Fitting a helical minibinder to a DUF3240 protein

How does a binder cover a surface where oily and charged side chains lie side by side? This site, on a DUF3240 domain-containing protein from Pseudomonadota, mixes leucines with arginines and acidic residues across helices and loops. Burying nonpolar surface generally pays, but stripping water from a charge costs energy unless a partner replaces it.

The target sequence is: MTALSPLVCLVLLIPASAEDRVVDWLLEHPDRRIEFSVHRVAARGPLVQLQADDERVRGFAERVEVKLVLERELCLSLVSSLRVLLENVEGGYWMLPVEAFGTFGHLSRHELAQELA

The starting binder, with 93 residues in three helices, is: SEIVEKLKKEQLEILEKYAKDLQKIIDEKFEKGEEMSHEEFVEKLKKALDEFNEKSEKTAEKLKENGAERLYELVKKFMKQENEEYEATKALN

The predicted pose of the binder on its target:
């Protein structure tokens, strides 16, 4: 297993109340290359308990999605740590394969590796 | 050219070693937290970066000498970016 392993997109689905904890925790991560995006979603399903009265009436819960693109092994490591951080928080995660990744001005190590292959 | 393909493979191996070393250092810092000081973390990063820079400079110069100017420029760009990222990490304390 190499540090240039396949990239995945890790998606966290968490209550809005947990957003600041997760964001602060990610910003303090030693790997300064962690980039993530955050947006609000209306969610329904088994991962989501309806907690507020207005949520119970509407049938949807307000949640936050946090998305990161990282090497699979780092994402798995983050999930392990997040299980501790979010032990009592309703929510979950999933991972999607990333077919290609790049930036318009920065040369990623994955892009350099492809040029060298 | 056969020489250029050999140099590409050599540089790829250097890059893979560097990426592996960085991941190990980052995983260790994440697991240990405050048990690994910022200074120790930065020192480990510097060692990995120094090895990468030294080996990459040699291989990149050979790429340039053998007509692979574009690959030389890509390696040099990446080295510069990694040096800048290291300095940013060091400065966080």
């Amino acid at each position: 297993m190499t540090a240039l392993s396949p990239l995945v997109c890790l998606v966290l689905l968490i209550p809005a109340s947990a957003e600041d904890r997760v964001v602060d925790w990610l910003l303090e991560h030693p790997d300064r290359r962690i980039e993530f995006s955050v947006h609000r979603v209306a969610a329904r399903g088994p991962l989501v308990q309806l907690q507020a009265d207005d949520e119970r009436v509407r049938g949807f819960a307000e949640r936050v999605e946090v998305k990161l693109v990282l090497e699979r092994e780092l994402c798995l490591s983050l999930v392990s740590s997040l299980r501790v951080l979010l032990e009592n928080v309703e929510g979950g995660y999933w991972m999607l394969p990333v077919e290609a990744f790049g930036t318009f001005g920065h040369l990623s190590r994955h892009e350099l590796a492809q040029e060298l292959a | 050219s056969e020489i250029v393909e050999k140099l590409k493979k050599e540089q790829l191996e250097i890059l893979e070693k560097y990426a592996k070393d960085l991941q190990k250092i980052i995983d260790e810092k994440f697991e240990k937290g405050e048990e690994m000081s910022h200074e120790e973390f930065v020192e480990k990063l510097k060692k990995a970066l120094d090895e990468f820079n030294e080996k990459s400079e040699k291989t990149a110069e050979k790429l340039k000498e053998n007509g692979a100017e574009r690959l030389y420029e890509l390696v040099k760009k990446f080295m510069k970016q990694e040096n800048e990222e290291y300095e940013a990490t060091k400065a966080l304390n």

Every structure and every effect on binding described here comes from computation rather than experiment. Each variant is built on the best design so far, the incumbent, and compared with it.

Binder E82, in helix 3, forms a salt bridge with target R33. If E82D is made, does binding suffer? No, it is predicted to hold steady, and the start remains the incumbent. The shorter aspartate keeps the charge but finds no stable partner, and some helix 1 packing on target W25, P30 and D31 lapses. The bridge seems to contribute little in this pose.

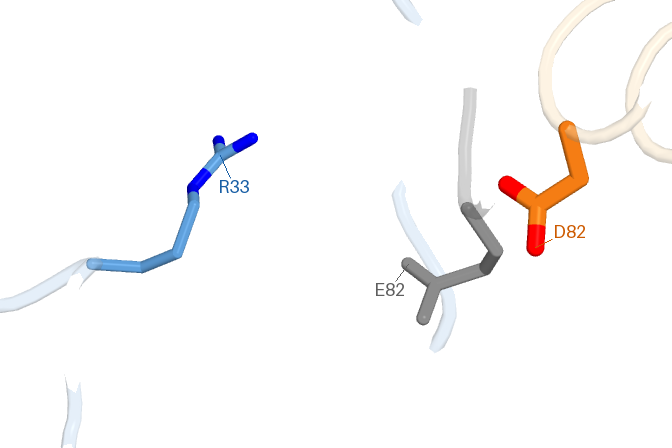
E82D beside target R33, with the old side chain gray, the new one orange and target residues blue. In every panel, a dashed line is a polar contact in that particular model; a bond that most other predictions lack is treated as absent in the text.

Binder L71, also in helix 3, rests against target E115. Does L71W improve binding? No, predicted binding stays about the same. Tryptophan keeps the contact and adds a hydrogen bond to the E115 backbone, but contacts with target L78 and R32 disappear elsewhere, perhaps offsetting it.

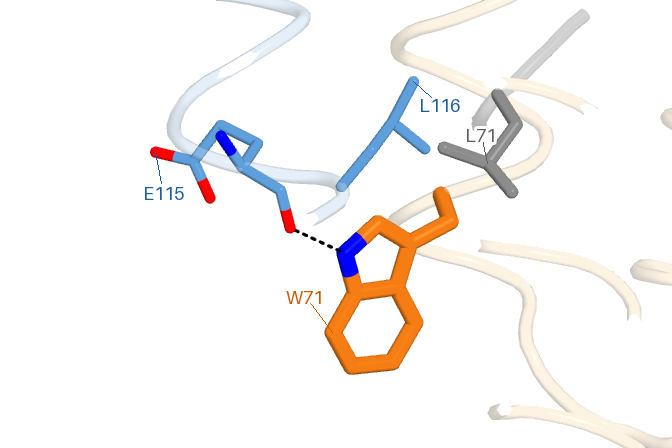
L71W with target E115 and L116.

Near the end of helix 3, binder T89 touches target R32. Tighter or looser after T89Q? Neither, in the model. Glutamine makes no lasting contact, and some packing on target W25, H29 and P30 goes too, so the threonine's contact looks dispensable.

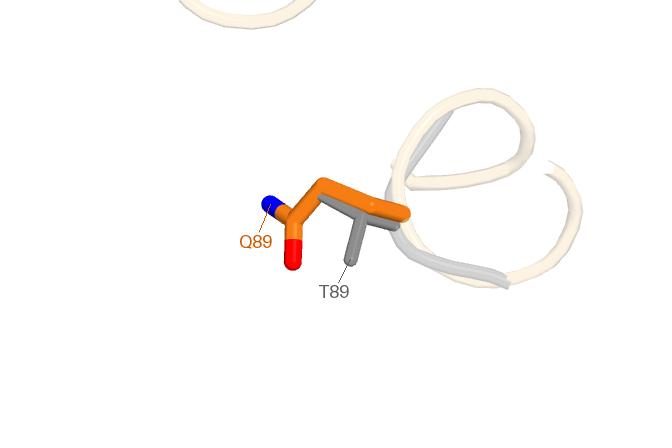
T89Q, with the old binder laid onto the new pose and no target residue near enough to draw.

E82V removes the binder charge that pairs with target R33 altogether. Would binding suffer? No, it is computed to hold. Valine has no regular target partner, and the same helix 1 contacts lapse as with aspartate. Two different chemistries now suggest that this salt bridge is optional.

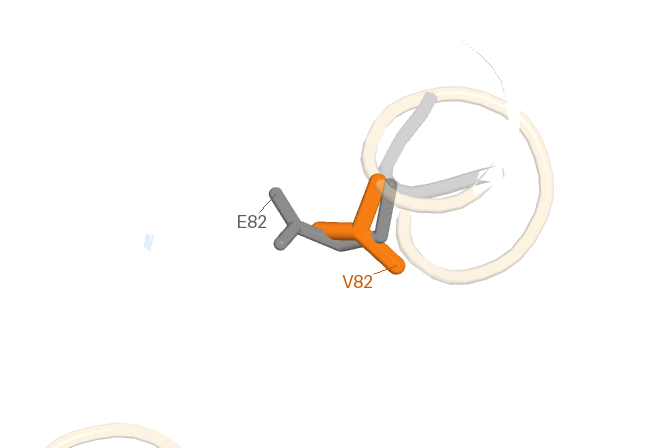
E82V, with the old binder overlaid on the new pose and no target residue in drawing range.

Binder L15 in helix 1 lies against target L112 and A113, while binder F41 in helix 2 meets target P30. Does L15I+F41M bind better? No, modelled binding is about level. Isoleucine keeps only L112, methionine leaves P30, and contacts with target L4 and L78 fade. The pair is tolerated, though the thinner packing does not explain why.

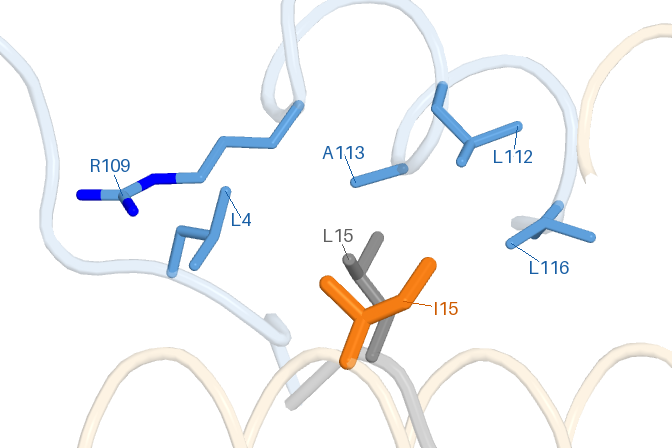
L15I among target L4, R109, L112, A113 and L116.

In helix 1, binder L22 just grazes target R33 and R109, while binder F30 sits against target W25, H29, L78 and S81. Tighter or looser after L22T+F30L? Tighter, by prediction, and this variant becomes the incumbent.

The pose shifts. Binder T22 hydrogen-bonds to target R109, and binder E82 now forms a salt bridge with that arginine. Binder L30 only brushes target D31, and other packing on target P30 and D31 is lost. A hydroxyl plausibly suits the arginine better than leucine does, and losing the ring may let the binder settle differently. Because the substitutions arrive together, neither can claim the credit alone.

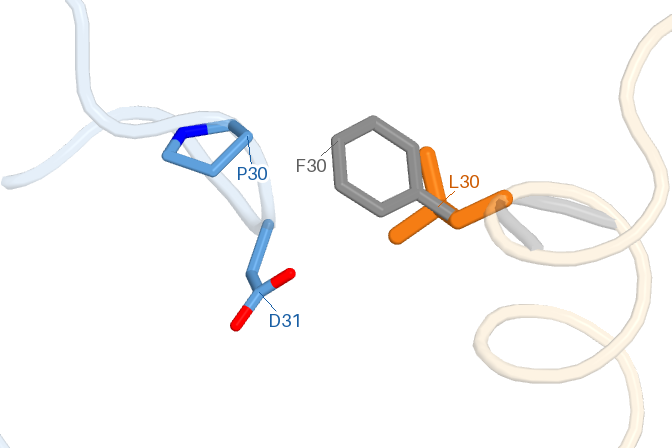
F30L near target P30 and D31, with the old binder laid onto the new pose.

In this pose, binder F41 has no consistent contact with the target. Would F41Y hurt binding? No, the prediction holds steady. Tyrosine makes no firm contact either, so its added hydroxyl apparently has nothing on the target to work with.

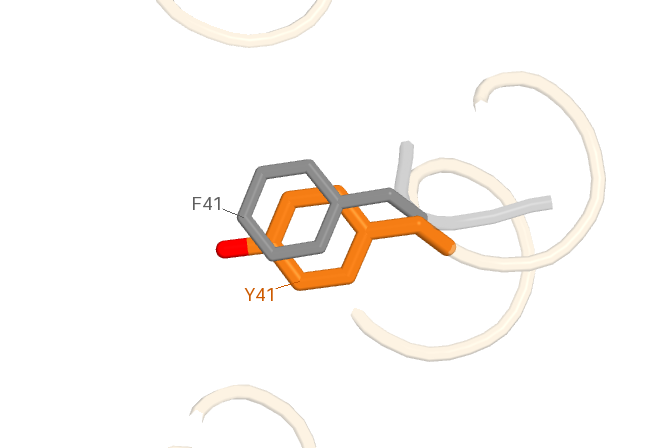
F41Y, with no target residue close enough to draw.

Binder Q11 in helix 1 leans on target L116, and binder L30 skims target D31. Does Q11F+L30H make a better binder? No, it is predicted to bind worse and is set aside. Phenylalanine reaches target L112 as well as L116, histidine meets target P30, and binder A19 gains target R109, while binder L71 loses target E115. Added contacts need not mean a better fit. Either ring might be awkward here, but the pair cannot tell us which.

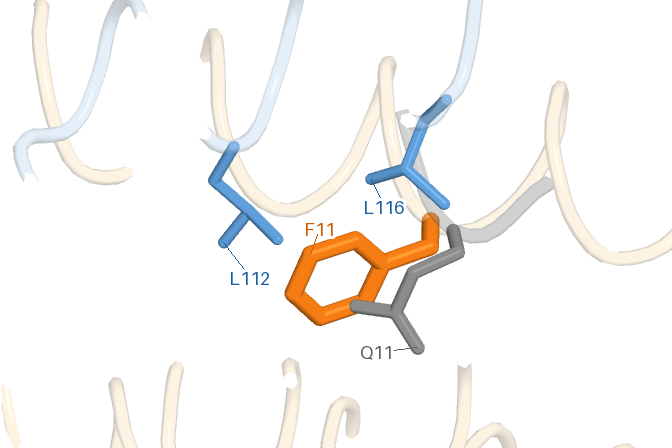
Q11F with target L112 and L116.

Binder E16 in helix 1 lies alongside target L4. Is binding tighter or looser with E16N? Neither, really, as computed. Asparagine still touches L4, which suggests that this contact needs neither glutamate's charge nor its full length.

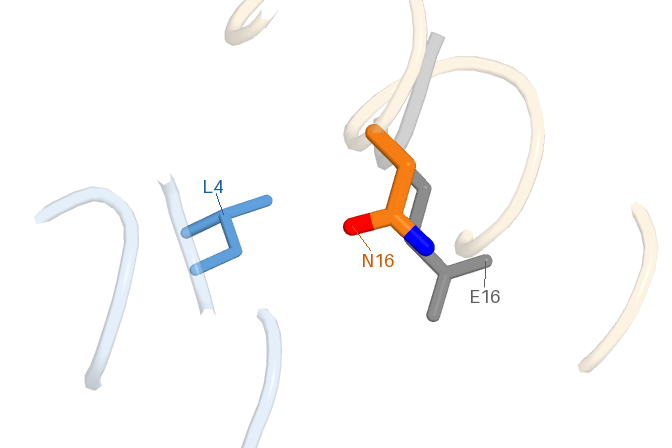
E16N beside target L4.

Binder Q11 contacts target L116, and binder K77 in helix 3 contacts target L107. If Q11I+K77I is made, does binding suffer? Yes, predicted binding weakens, so the incumbent stays. Both isoleucines keep those partners, leaving the loss unexplained by contacts. Isoleucine branches next to the backbone and may fit one or both helical sites less well than a long, flexible side chain.

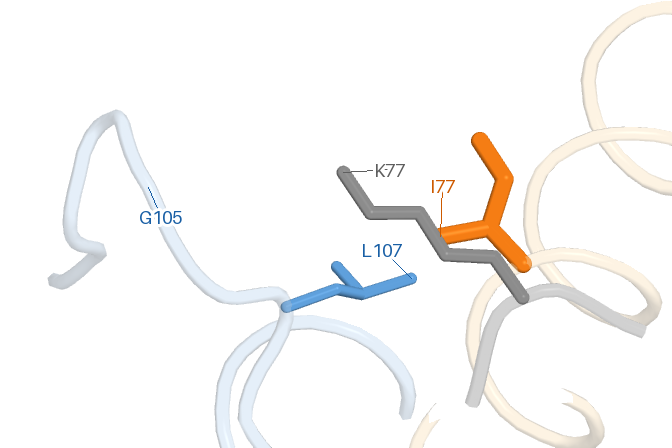
K77I with target G105 and L107.

Binder E2, at the start of helix 1, has no settled target partner. Does reversing its charge with E2K help? No, expected binding stays about the same. Lysine is equally unengaged, so the sign of this charge probably matters little to the interface.

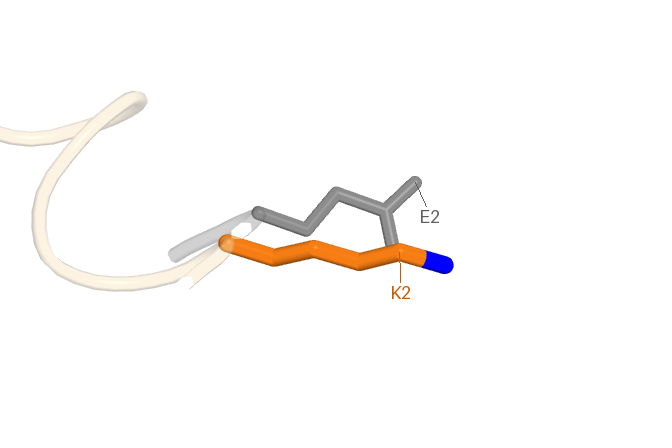
E2K, with no target residue near enough to show.

Binder F78 in helix 3 nestles among target L107, R109 and L112. Tighter or looser after F78V? Looser, the model says, and phenylalanine stays. Valine still touches both leucines but no longer reaches R109. Binder L71 also loses target E115, and binder Q81 loses its packing against target L107. The large ring probably fills space that valine cannot, while supporting the contacts around it.

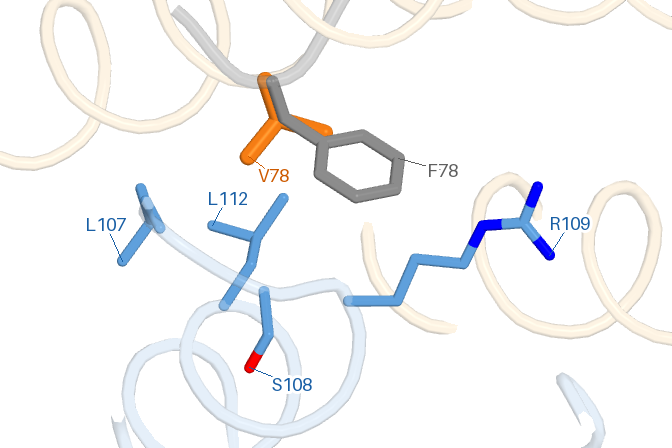
F78V among target L107, S108, R109 and L112.

Binder D27 in helix 1 makes no sustained contact with the target. Would binding suffer with D27I? No, it is actually predicted to improve, and D27I joins L22T+F30L in the incumbent. Isoleucine settles against E73, L74 and S77 on a target helix. Further along, binder L12 gains target T2 and binder E16 hydrogen-bonds to the backbone of target A3, while binder L15 and A19 leave target L4. The likely benefit is twofold: nonpolar surface now covers a target leucine, and a negative charge is gone from the neighbourhood of target E73.

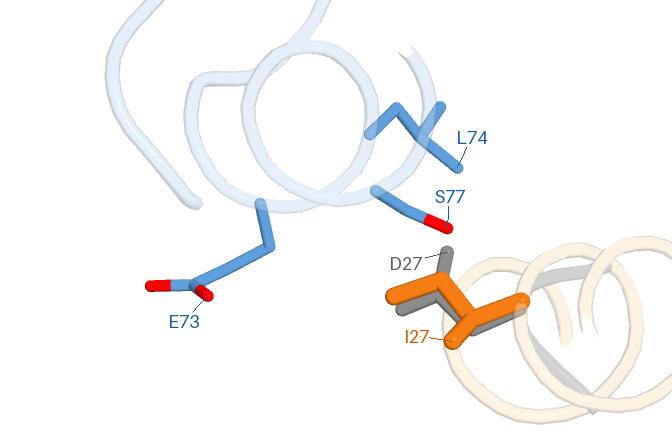
D27I with target E73, L74 and S77, the old binder laid onto the new pose.

The binder's own L74, in helix 3, touches target L107 and E115. Does L74N strengthen binding? No, the prediction is about unchanged. Asparagine keeps L107 and hydrogen-bonds to E115, plausibly trading nonpolar packing for a polar interaction of similar worth.

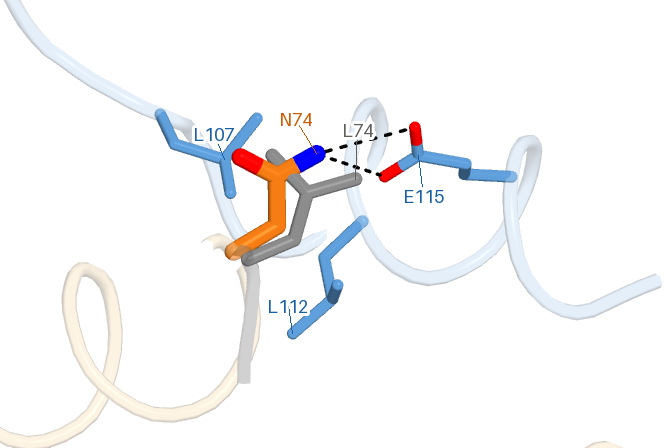
Binder L74N with target L107, L112 and E115.

Binder Q11 still rests on target L116. Tighter or looser after Q11M? Neither, by computation. Methionine keeps the same contact, so the amide seems unnecessary. The earlier losses involving this position may reflect side-chain shape or the accompanying substitutions, rather than nonpolar character as such.

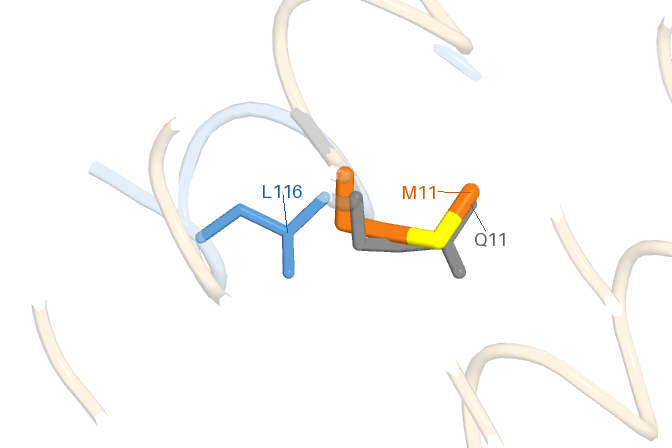
Q11M beside target L116.

L71G removes the binder side chain that lies against target E115. Would binding suffer? No, it is modelled as holding steady, even though glycine loses the contact. With both tryptophan and glycine tolerated, this position appears to carry little of the interface.

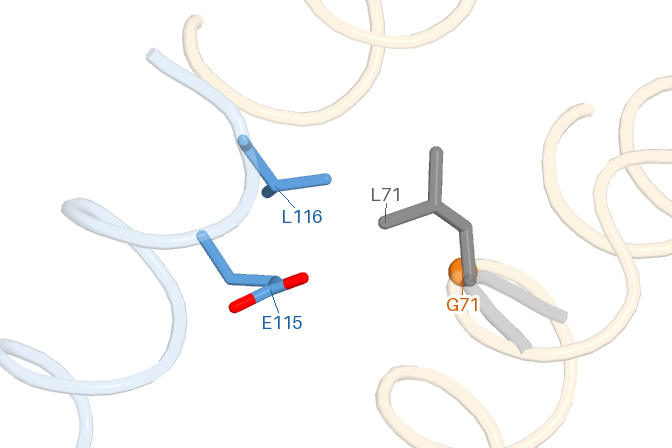
L71G with target E115 and L116.

In the current incumbent, binder L30 sits against target W25, P30 and S77. Does L30A make the binder bind better? Yes, predicted binding goes up, and this variant becomes the incumbent. Alanine retains only P30, and binder L12 loses target T2, so the contacts alone do not explain the gain. A small, helix-friendly residue may let helix 1 lie against the target with less crowding.

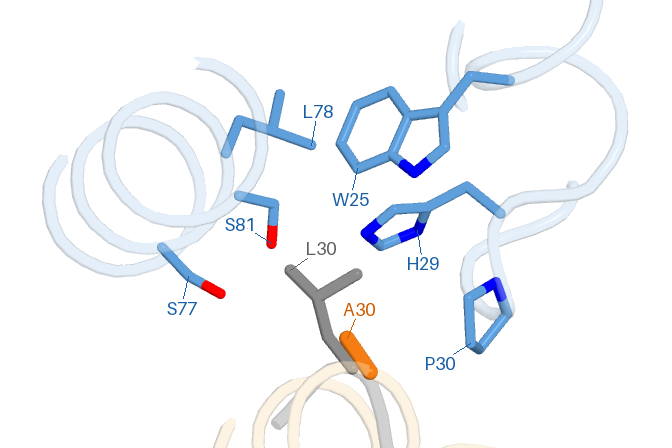
L30A with target W25, H29, P30, S77, L78 and S81.

Binder I25 in helix 1 has no persistent target contact. Tighter or looser after I25A? Neither, according to the prediction, so isoleucine stays. Alanine does not engage the target either, and a new contact between binder A30 and target H29 brings no evident benefit.

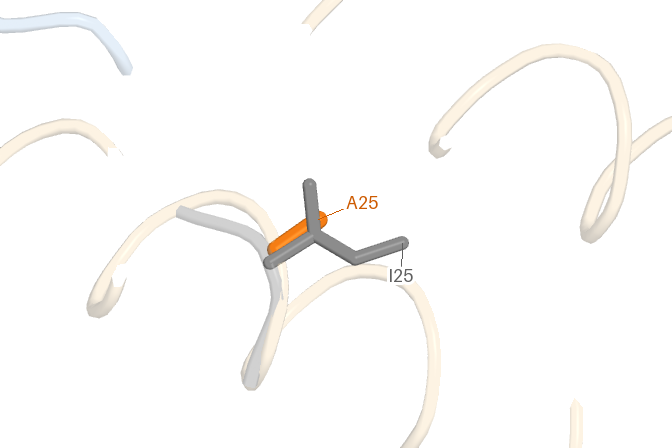
I25A, with no target residue within drawing distance.

The best design overall carries L22T+D27I+F30A relative to the start, with position 30 passing through leucine on the way. It is predicted to bind far better than the start, and its interface is modelled with confidence.

Its sequence is: SEIVEKLKKEQLEILEKYAKDTQKIIIEKAEKGEEMSHEEFVEKLKKALDEFNEKSEKTAEKLKENGAERLYELVKKFMKQENEEYEATKALN

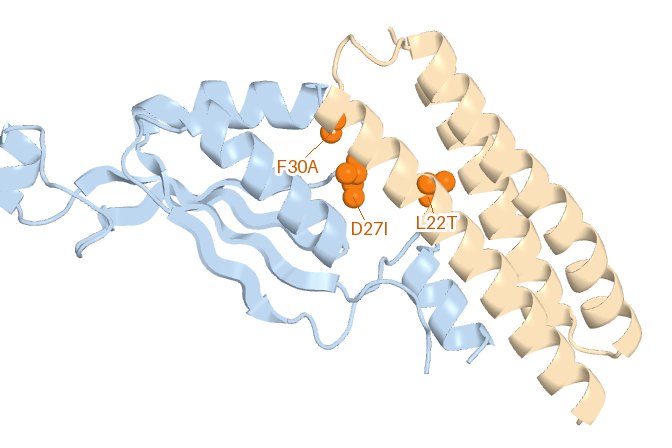
The whole final complex, with the target pale blue, the binder pale orange and side chains that differ from the start as orange spheres.

What, then, does this target want? On binder helix 1, the predictions favor a nonpolar side chain at position 27, against target E73, L74 and S77, and a small one at position 30, beside target P30. They also favor the pose in which target R109 has polar partners, a hydroxyl at binder position 22 and a carboxylate at 82, although threonine is never tested alone and position 82 is varied only in the earlier pose. On helix 3, they favor keeping a large aromatic residue at 78, across target L107, S108, R109 and L112. Binder L12 and L15 add nonpolar cover over the target helix bearing L112, A113 and L116, while binder Q23 and Q81 hydrogen-bond to target E71 and the target L107 backbone, respectively.

The predictions argue against aspartate at binder position 27, bulk at 30 and shrinking 78 to valine. They also disfavor Q11F+L30H and Q11I+K77I, without singling out either member of each pair. Binder positions 2, 16, 25, 41, 71, 74 and 89 tolerate the substitutions tried but gain nothing from them. In these models, matching each side chain's size and polarity to its patch of the target appears to matter more than simply adding contacts.